The target was a DUF5071 domain-containing protein from Roseibium.

Target sequence: MDPTDFLTEELAGLDWKQPKEVQASAKESIRRKIGDDLSPLMIQNLRKTQWENAAEILEGLEPSKVVQFVPDLLEWLKDMNWPGADRVKKICLNFEKHELLPDIDAKISKAREDTDEDWVEALLSLQREVKDRAN

Starting minibinder sequence: MKTAKEIVEEFREQPVNKKQAREIIKEAVKENPEIAKELLEELEKYAKKLDDEPAQKLMKQYEKIVLEILQ

Predicted starting complex, target first:
């Protein structure tokens, strides 16, 4: 079964075409109702029109819950003009180096294999920022 | 065969990244050179219609790609 079924109305409210009040109410409701499985908020389970609001929800959750989804978050960086991409990069910069660097390395290899130069550039930029942080 | 409206809807709704969008626009212009003007018109209409900064930013990215391909 689709894990988004119990949140269907709330996820529809995240669409950027909705009234701002509806969007705000939907974000708050999802924040209250969503458990540890954050897959309903990942880009493969949403339409692009919902991504910025989904990223805002993720930004407000405990890092220890969100870090379990690093591989999906790195997919969100394929295009830094995608809704939510800047927020997702910021979220990633709050994880520990050891929680992030192995997945970044794997995704850089994938992006190079796919000849996805914009994704390679975004991942290298994130990797550099993570490595340059004070321990 | 796709109209400008259909292409812009795909860019707006689906997980099309910058590389994929460029390929789609190149193929559309090759098939129908007039579609570039239609794409720019449709993208501008959506940017003006939405009171949403992320949506406006995204539409402007696609406008830049169309203009690059015309150059």
């Amino acid at each position: 079964m689709d894990p988004t079924d119990f949140l269907t109305e709330e996820l529809a409210g995240l669409d950027w075409k909705q009234p701002k009040e509806v969007q705000a109410s939907a974000k708050e409701s999802i924040r209250r109702k969503i458990g540890d499985d954050l897959s309903p908020l990942m880009i493969q389970n949403l339409r692009k029109t919902q991504w910025e609001n989904a990223a805002e929800i993720l930004e407000g959750l405990e890092p220890s819950k969100v870090v379990q989804f690093v591989p999906d978050l790195l997919e969100w960086l394929k295009d830094m003009n995608w809704p939510g991409a800047d927020r997702v990069k910021k979220i990633c910069l709050n994880f520990e180096k050891h929680e992030l660097l192995p997945d970044i390395d794997a995704k850089i290899s994938k992006a190079r294999e796919d000849t996805d130069e914009d994704w390679v550039e975004a991942l290298l930029s994130l990797q550099r920022e993570v490595k340059d942080r004070a321990n | 065969m796709k109209t400008a409206k259909e292409i812009v809807e795909e860019f707006r709704e689906q997980p099309v990244n910058k590389k994929q969008a460029r390929e789609i626009i190149k193929e559309a212009v090759k098939e129908n050179p007039e579609i570039a003007k239609e794409l720019l018109e449709e993208l501008e209409k959506y940017a003006k219609k939405l009171d949403d900064e992320p949506a406006q930013k995204l539409m402007k990215q696609y406008e830049k790609i169309v203009l690059e391909i015309l150059q």

All structures and binding outcomes here were predicted computationally, and none came from an experiment.

The first candidate changed the binder's Arg12 to Lys and Asn17 to Asp. Here's what that did: it sharply lowered predicted affinity, so the starting design remained the template, the best design so far. Arg12, in helix 1, had sat near the like-charged target Lys17, while loop residue Asn17 packed against target Trp82 and hydrogen-bonded to target Asp116. No reliable pose emerged, but placing a carboxylate beside Asp116 may have turned attraction into repulsion.

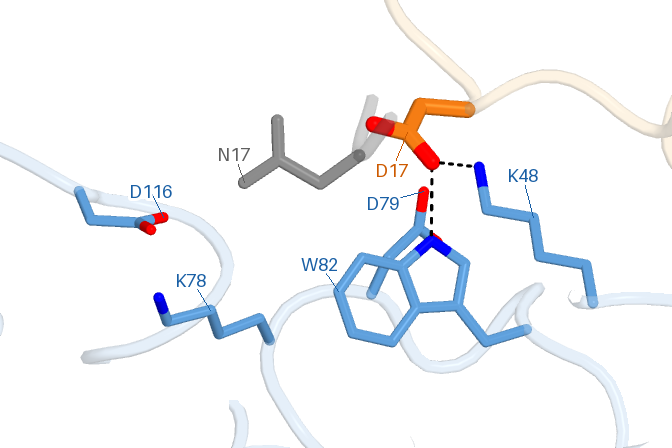
Asn17 to Asp near target Trp82 and Asp116, with the old side chain gray, the new one orange and target residues blue. These views use one predicted model apiece and draw its polar contacts as dashes; a bond that most other predictions lack is treated as absent in the text.

For the Asn17 to Trp and Gln61 to Leu candidate, predicted binding was far worse. In the template, Asn17 hydrogen-bonded to target Asp116, and Gln61 in helix 4 to target Asp79 and Asn81. The mutant couldn't be placed confidently, though leucine's inability to form side-chain hydrogen bonds was a plausible cost.

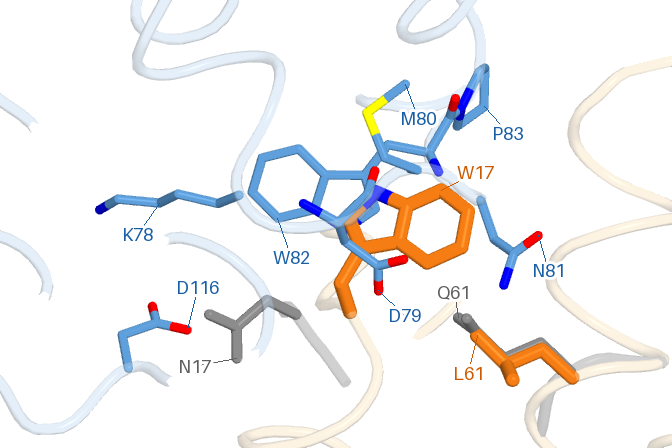
Asn17 to Trp and Gln61 to Leu, overlaid on the earlier pose near target Asp79, Asn81, Trp82 and Asp116.

With Val16 to Glu and Leu50 to Phe in place, the binder was predicted to fall far below the template. Val16's backbone had bonded to target Lys48 and Trp82, and Leu50 in helix 3 had rested on target Trp16. Charge in the loop or bulk beside Trp16 could have interfered, but there was no dependable structure to check.

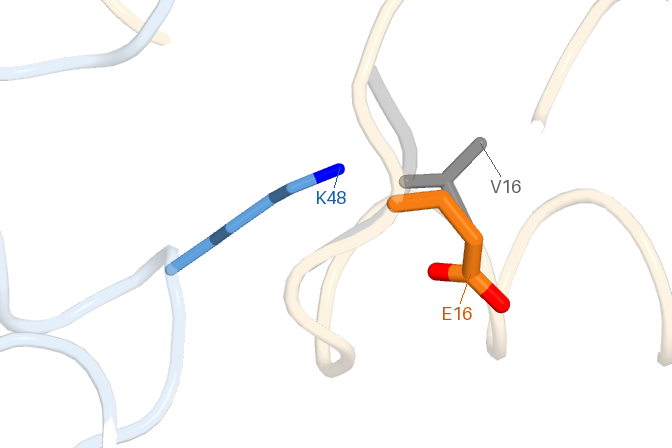
Val16 to Glu beside target Lys48.

Here's what Arg12 to Tyr and Leu58 to Ser did: they greatly reduced computed affinity. Tyr12 gained packing against target Trp16. In helix 4, Ser58 traded leucine's contacts with target Lys48 and Pro83 for a hydrogen bond to the target's Asn81 backbone, and binder Asn17 lost its bond to target Asp116. A small polar residue may have been a poor substitute for leucine's nonpolar surface.

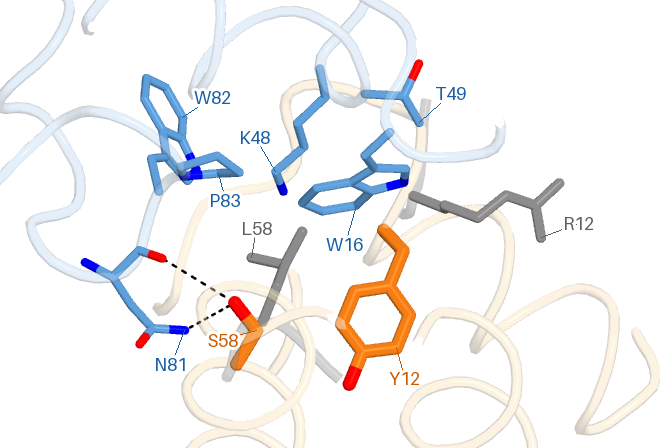
Arg12 to Tyr and Leu58 to Ser among target Trp16, Lys48, Asn81 and Pro83.

For Glu13 to Tyr with Leu58 to Trp, the modelled interface bound worse. Tyr13 lay against target Arg47 and Thr49 but gave up glutamate's salt bridges to target Lys17 and Arg47. Trp58 kept leucine's partners and reached target Trp16, and binder Asn17 picked up target Lys78. However, the backbone hydrogen bonds from binder Val16 and Lys18 disappeared, suggesting that extra packing didn't cover the polar losses.

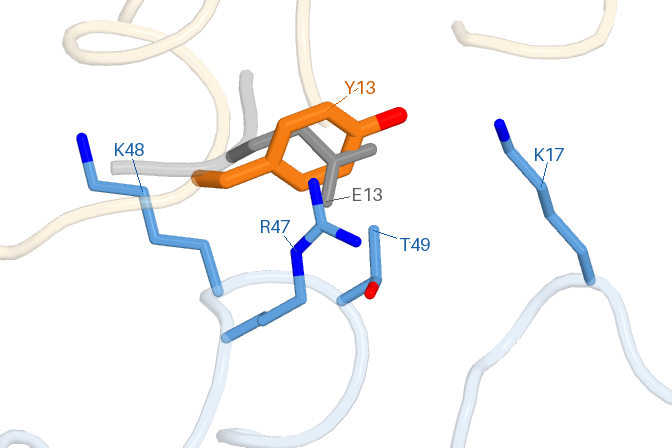
Glu13 to Tyr beside target Lys17, Arg47 and Thr49.

With Glu13 to Gln and Pro15 to Gln, the binder badly underperformed the template in the prediction. Gln13 kept the backbone bond to target Lys48 but lost the salt bridges. Loop residue Pro15 had touched target Trp51, and Gln15 added target Ile43 and Trp82. Losing the charge, proline's rigidity or both probably outweighed that wider contact.

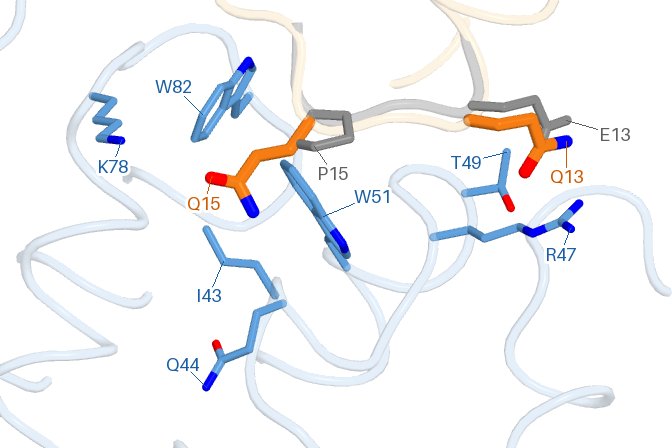
Glu13 to Gln and Pro15 to Gln near target Ile43, Arg47, Trp51 and Trp82.

Changing Asn17 to Phe and Leu50 to Pro lowered predicted affinity steeply, leaving no trustworthy pose. Phenylalanine couldn't replace asparagine's hydrogen bond to target Asp116. Proline, which lacks a backbone NH, may also have distorted helix 3 where leucine had met target Trp16.

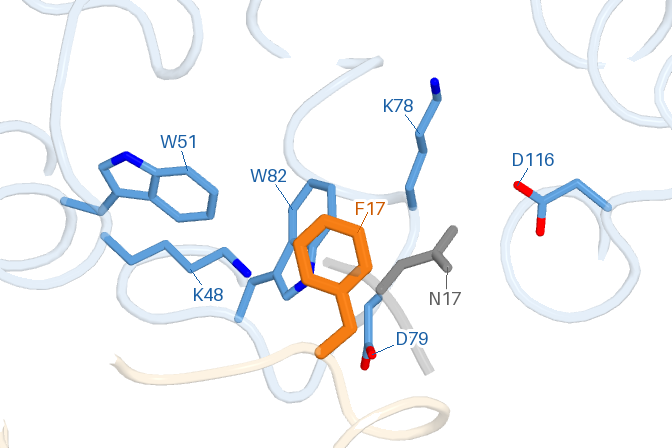
Asn17 to Phe near target Trp51, Trp82 and Asp116.

For the Glu13 to Trp and Pro54 to Ile candidate, computed binding was much weaker. Tryptophan removed the charge that paired with target Lys17 and Arg47, while isoleucine replaced a proline that sat against target Glu52, early in helix 4. The complex was too uncertain to show which mattered more.

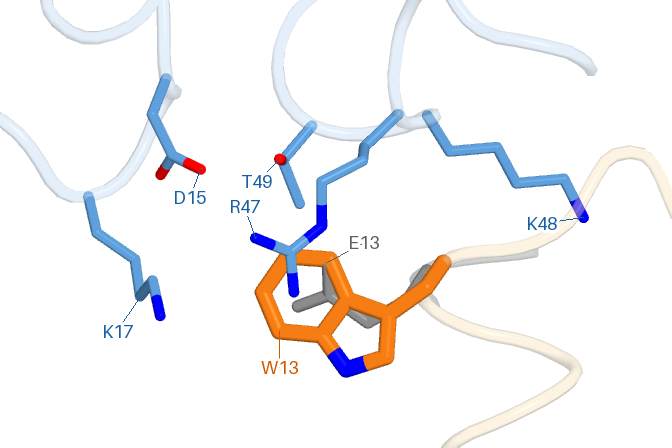
Glu13 to Trp near target Asp15, Lys17 and Arg47.

With Val16 to Leu and Leu58 to Arg in place, expected binding dropped far below the template's, and no convincing pose formed. Leu58 had lain against target Lys48 and Pro83, so arginine may have brought like charges together. The larger Leu16 could also have disturbed the loop's backbone bonds to target Lys48 and Trp82.

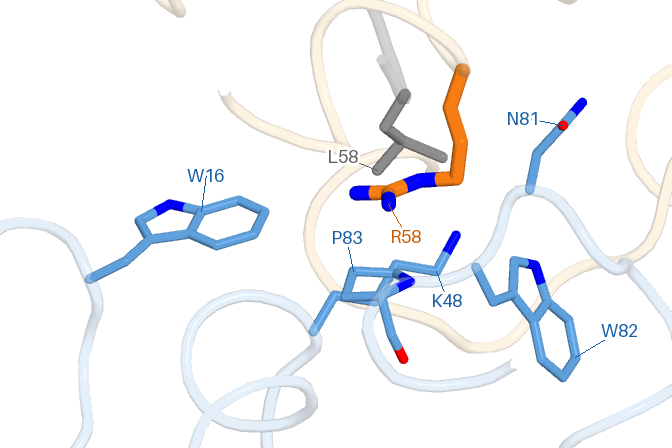
Leu58 to Arg near target Trp16, Lys48 and Pro83.

Here's what Lys18 to Arg and Leu50 to Glu did: they lowered predicted affinity. Arg18, in helix 2, kept lysine's backbone bond to target Asp79 and salt bridge to target Asp118, and added a bridge to Asp79. But Glu50 made no stable contact, and both it and binder Asp52 came off target Trp16. Uncovering that ring seemingly cost more than the extra charge pairing returned.

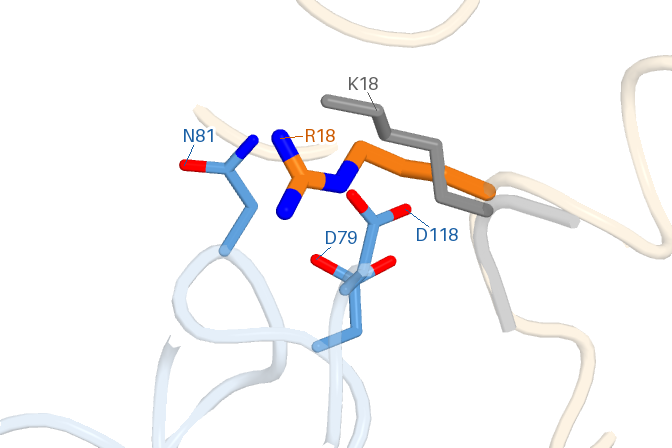
Lys18 to Arg beside target Asp79 and Asp118.

For Gln14 to Trp with Pro15 to Leu, the interface was predicted to bind far worse. Gln14's backbone had bonded to target Lys48, with Pro15 leaning on target Trp51. The new contacts couldn't be determined, but adding bulk while removing proline may have reshaped the loop.

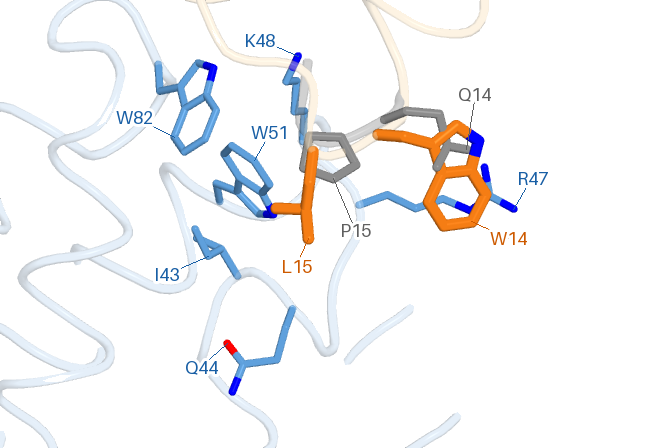
Gln14 to Trp and Pro15 to Leu near target Lys48, Trp51 and Trp82.

Carrying Phe11 to Gln and Pro15 to Val, the binder trailed the template by a wide computed margin and had no settled pose. Phe11 had bonded to target Lys48 through its backbone, so any harm from glutamine was probably indirect, perhaps through poorer packing of helix 1. Valine also removed proline's constraint beside target Trp51.

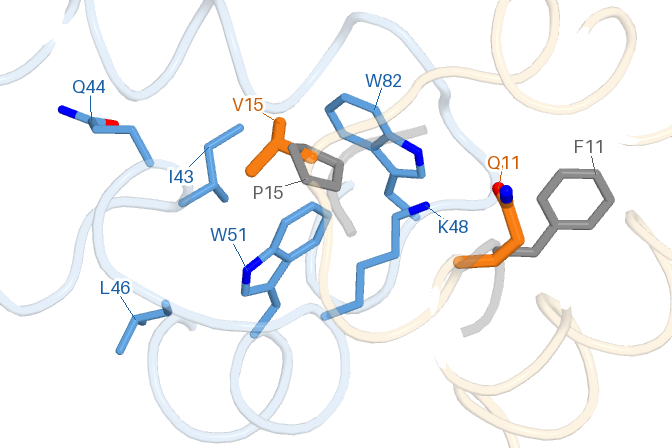
Phe11 to Gln and Pro15 to Val near target Lys48, Trp51 and Trp82.

Mutating Glu13 to Trp and Asp51 to Glu cut predicted affinity heavily. Loop residue Asp51 had offered its backbone to target Lys20, and glutamate preserved its charge. That made the loss of Glu13's salt bridges the likelier cause, although no reliable structure was available to support this.

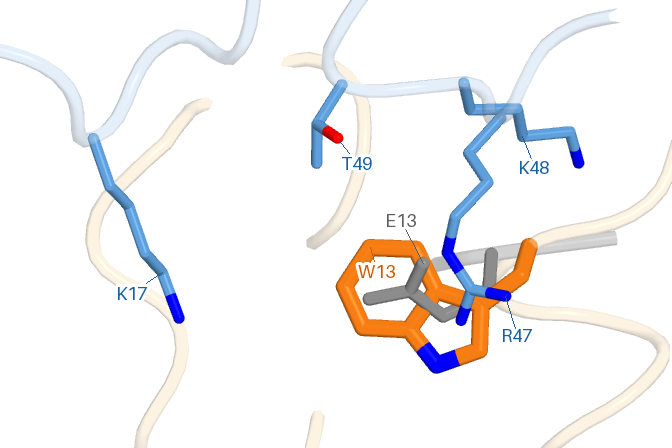
Glu13 to Trp beside target Lys17, Arg47 and Lys48.

For the Asp51 to Gly and Ala55 to Val candidate, modelled binding was far poorer. Gly51 lost the backbone bond to target Lys20, and Val55 lost alanine's contact with target Trp16. Binder Pro54 newly met target Pro83, and binder Leu58 met target Asn81 and Trp82. A looser loop or an oversized valine may have shifted helix 4.

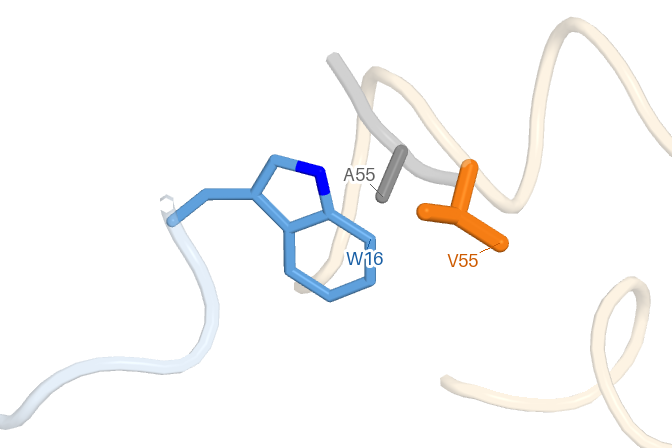
Ala55 to Val beside target Trp16.

With Leu50 to Ile and Asp52 to Asn in place, the binder was predicted to outperform the template, and it became the new one. Ile50 kept the contact with target Trp16 and extended to target Lys17. Asn52 stayed against Trp16 but gave up a salt bridge to target Lys20, while binder Lys57 stopped packing against target Asn81. Isoleucine's branching may have fitted this patch better, though neither mutation was tested alone.

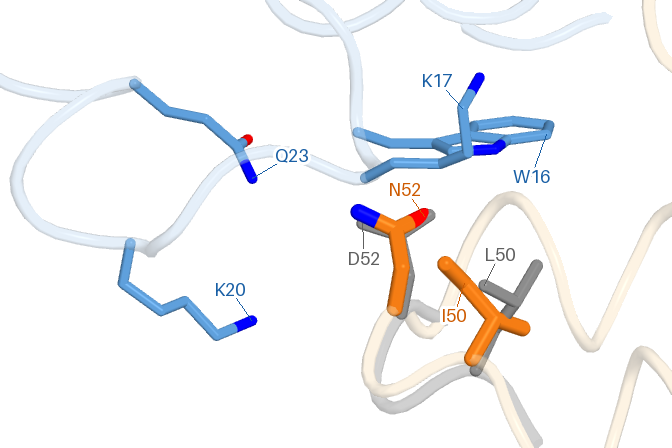
Leu50 to Ile and Asp52 to Asn near target Trp16, Lys17 and Lys20.

Here's what Phe11 to Asn and Pro15 to Leu did to that template: they greatly lowered expected affinity. The old residues had supplied a backbone bond to target Lys48 and packing against target Trp51. No credible pose remained, perhaps because a polar residue 11 and a proline-free loop again failed to hold this stretch in shape.

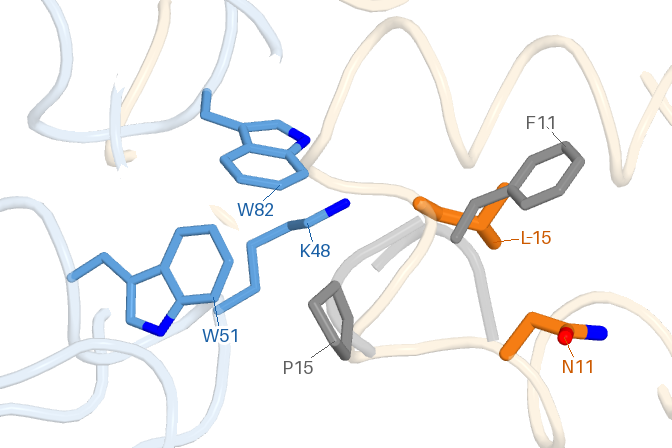
Phe11 to Asn and Pro15 to Leu, overlaid on the earlier pose near target Lys48, Trp51 and Trp82.

For Lys18 to His with Ile50 to Asp, predicted binding was much worse. His18 retained the backbone bond to target Asp79 but lost contact with target Asp118. Asp50 only grazed target Trp16, binder Tyr46 lost its hydrogen bond to that residue, and binder Arg12 came close to the positive target Lys17. As with glutamate earlier, an acid at position 50 looked ill-suited to the aromatic surface.

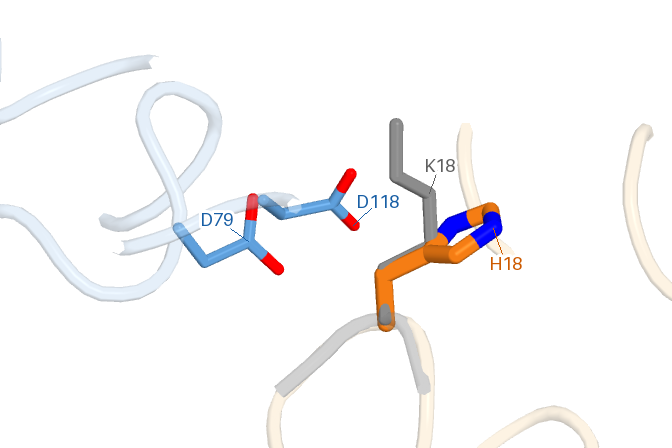
Lys18 to His beside target Asp79 and Asp118.

With Phe11 to Met and Arg12 to Phe in place, the binder beat the template in predicted binding, and both mutations were carried forward. Met11 preserved the backbone bond to target Lys48, and Phe12 settled against target Trp16, which arginine had only brushed. Binder Tyr46 also gained packing on Trp16, and Ile50's backbone bonded to target Lys20. Binder Glu13 met target Thr49 and moved clear of the like-charged target Asp15, but lost its backbone bond to Lys48, while binder Asn17 lost its bond to target Asp116.

Better coverage of Trp16 was a plausible explanation. Still, Tyr12 had reached the same ring in a candidate that fared badly alongside Ser58, so that contact was no guarantee, and Met11 may have contributed.

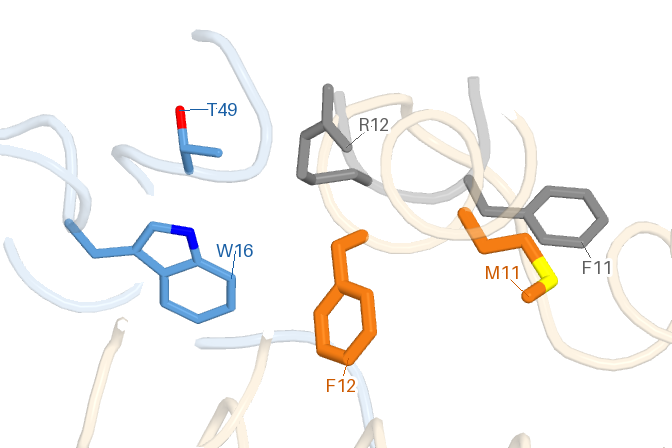
Phe11 to Met and Arg12 to Phe near target Trp16 and Thr49.

Changing Glu13 to Leu and Lys18 to Leu sharply reduced computed affinity, so the template stayed. Glu13 had paired with target Lys17 and Arg47, and Lys18's backbone with target Asp79. The pose was unresolved, but removing complementary charges at both sites was a likely reason.

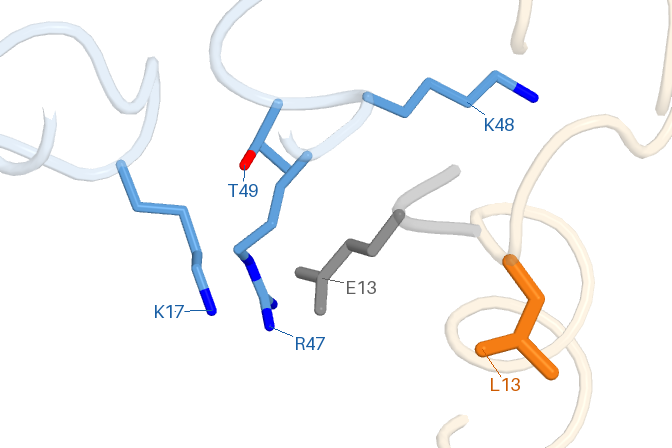
Glu13 to Leu, overlaid on the earlier pose near target Lys17, Arg47 and Thr49.

The best design overall combined Phe11 to Met, Arg12 to Phe, Leu50 to Ile and Asp52 to Asn. It had a confidently modelled interface and was predicted to bind far better than the start.

Final sequence: MKTAKEIVEEMFEQPVNKKQAREIIKEAVKENPEIAKELLEELEKYAKKIDNEPAQKLMKQYEKIVLEILQ

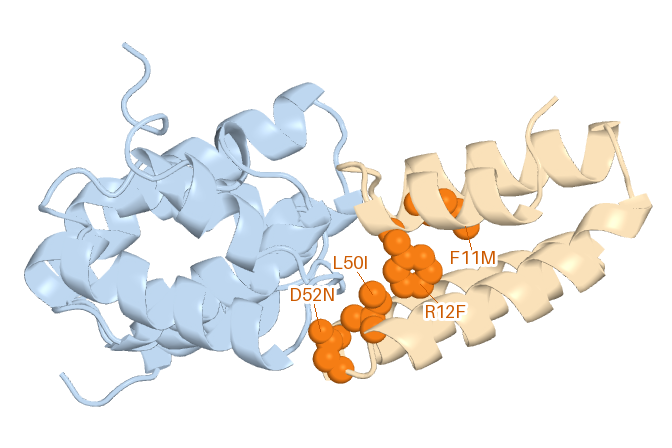
The whole final complex, with the target pale blue, the binder pale orange and side chains that differ from the start as orange spheres.

Against this target, the predictions favored a snug nonpolar surround for its Trp16, supplied by binder Phe12, Tyr46, Ile50 and the small Ala55, with Met11 and Asn52 as accompanying changes. They also favored an acidic Glu13 facing target Lys17 and Arg47, since every candidate that replaced it did worse.

Target Lys48 was held by the binder's backbone at positions 11, 14 and 16 and by Tyr62. The better designs kept position 11 hydrophobic and the adjoining loop intact, with Pro15 on target Trp51 and Asn17 on target Trp82, followed by Lys18 near target Asp79. In helix 4, they retained nonpolar Pro54 and Leu58 against target Pro83, a positive Lys57 for target Asp86, and a polar Gln61 beside target Asn81.

The predictions argued against acids at binder position 50, polar residues at 11, replacing Pro15, acidic or aromatic residues at 17, and serine, arginine or tryptophan at 58. Because all mutations came in pairs, each of these single-position preferences remained an inference.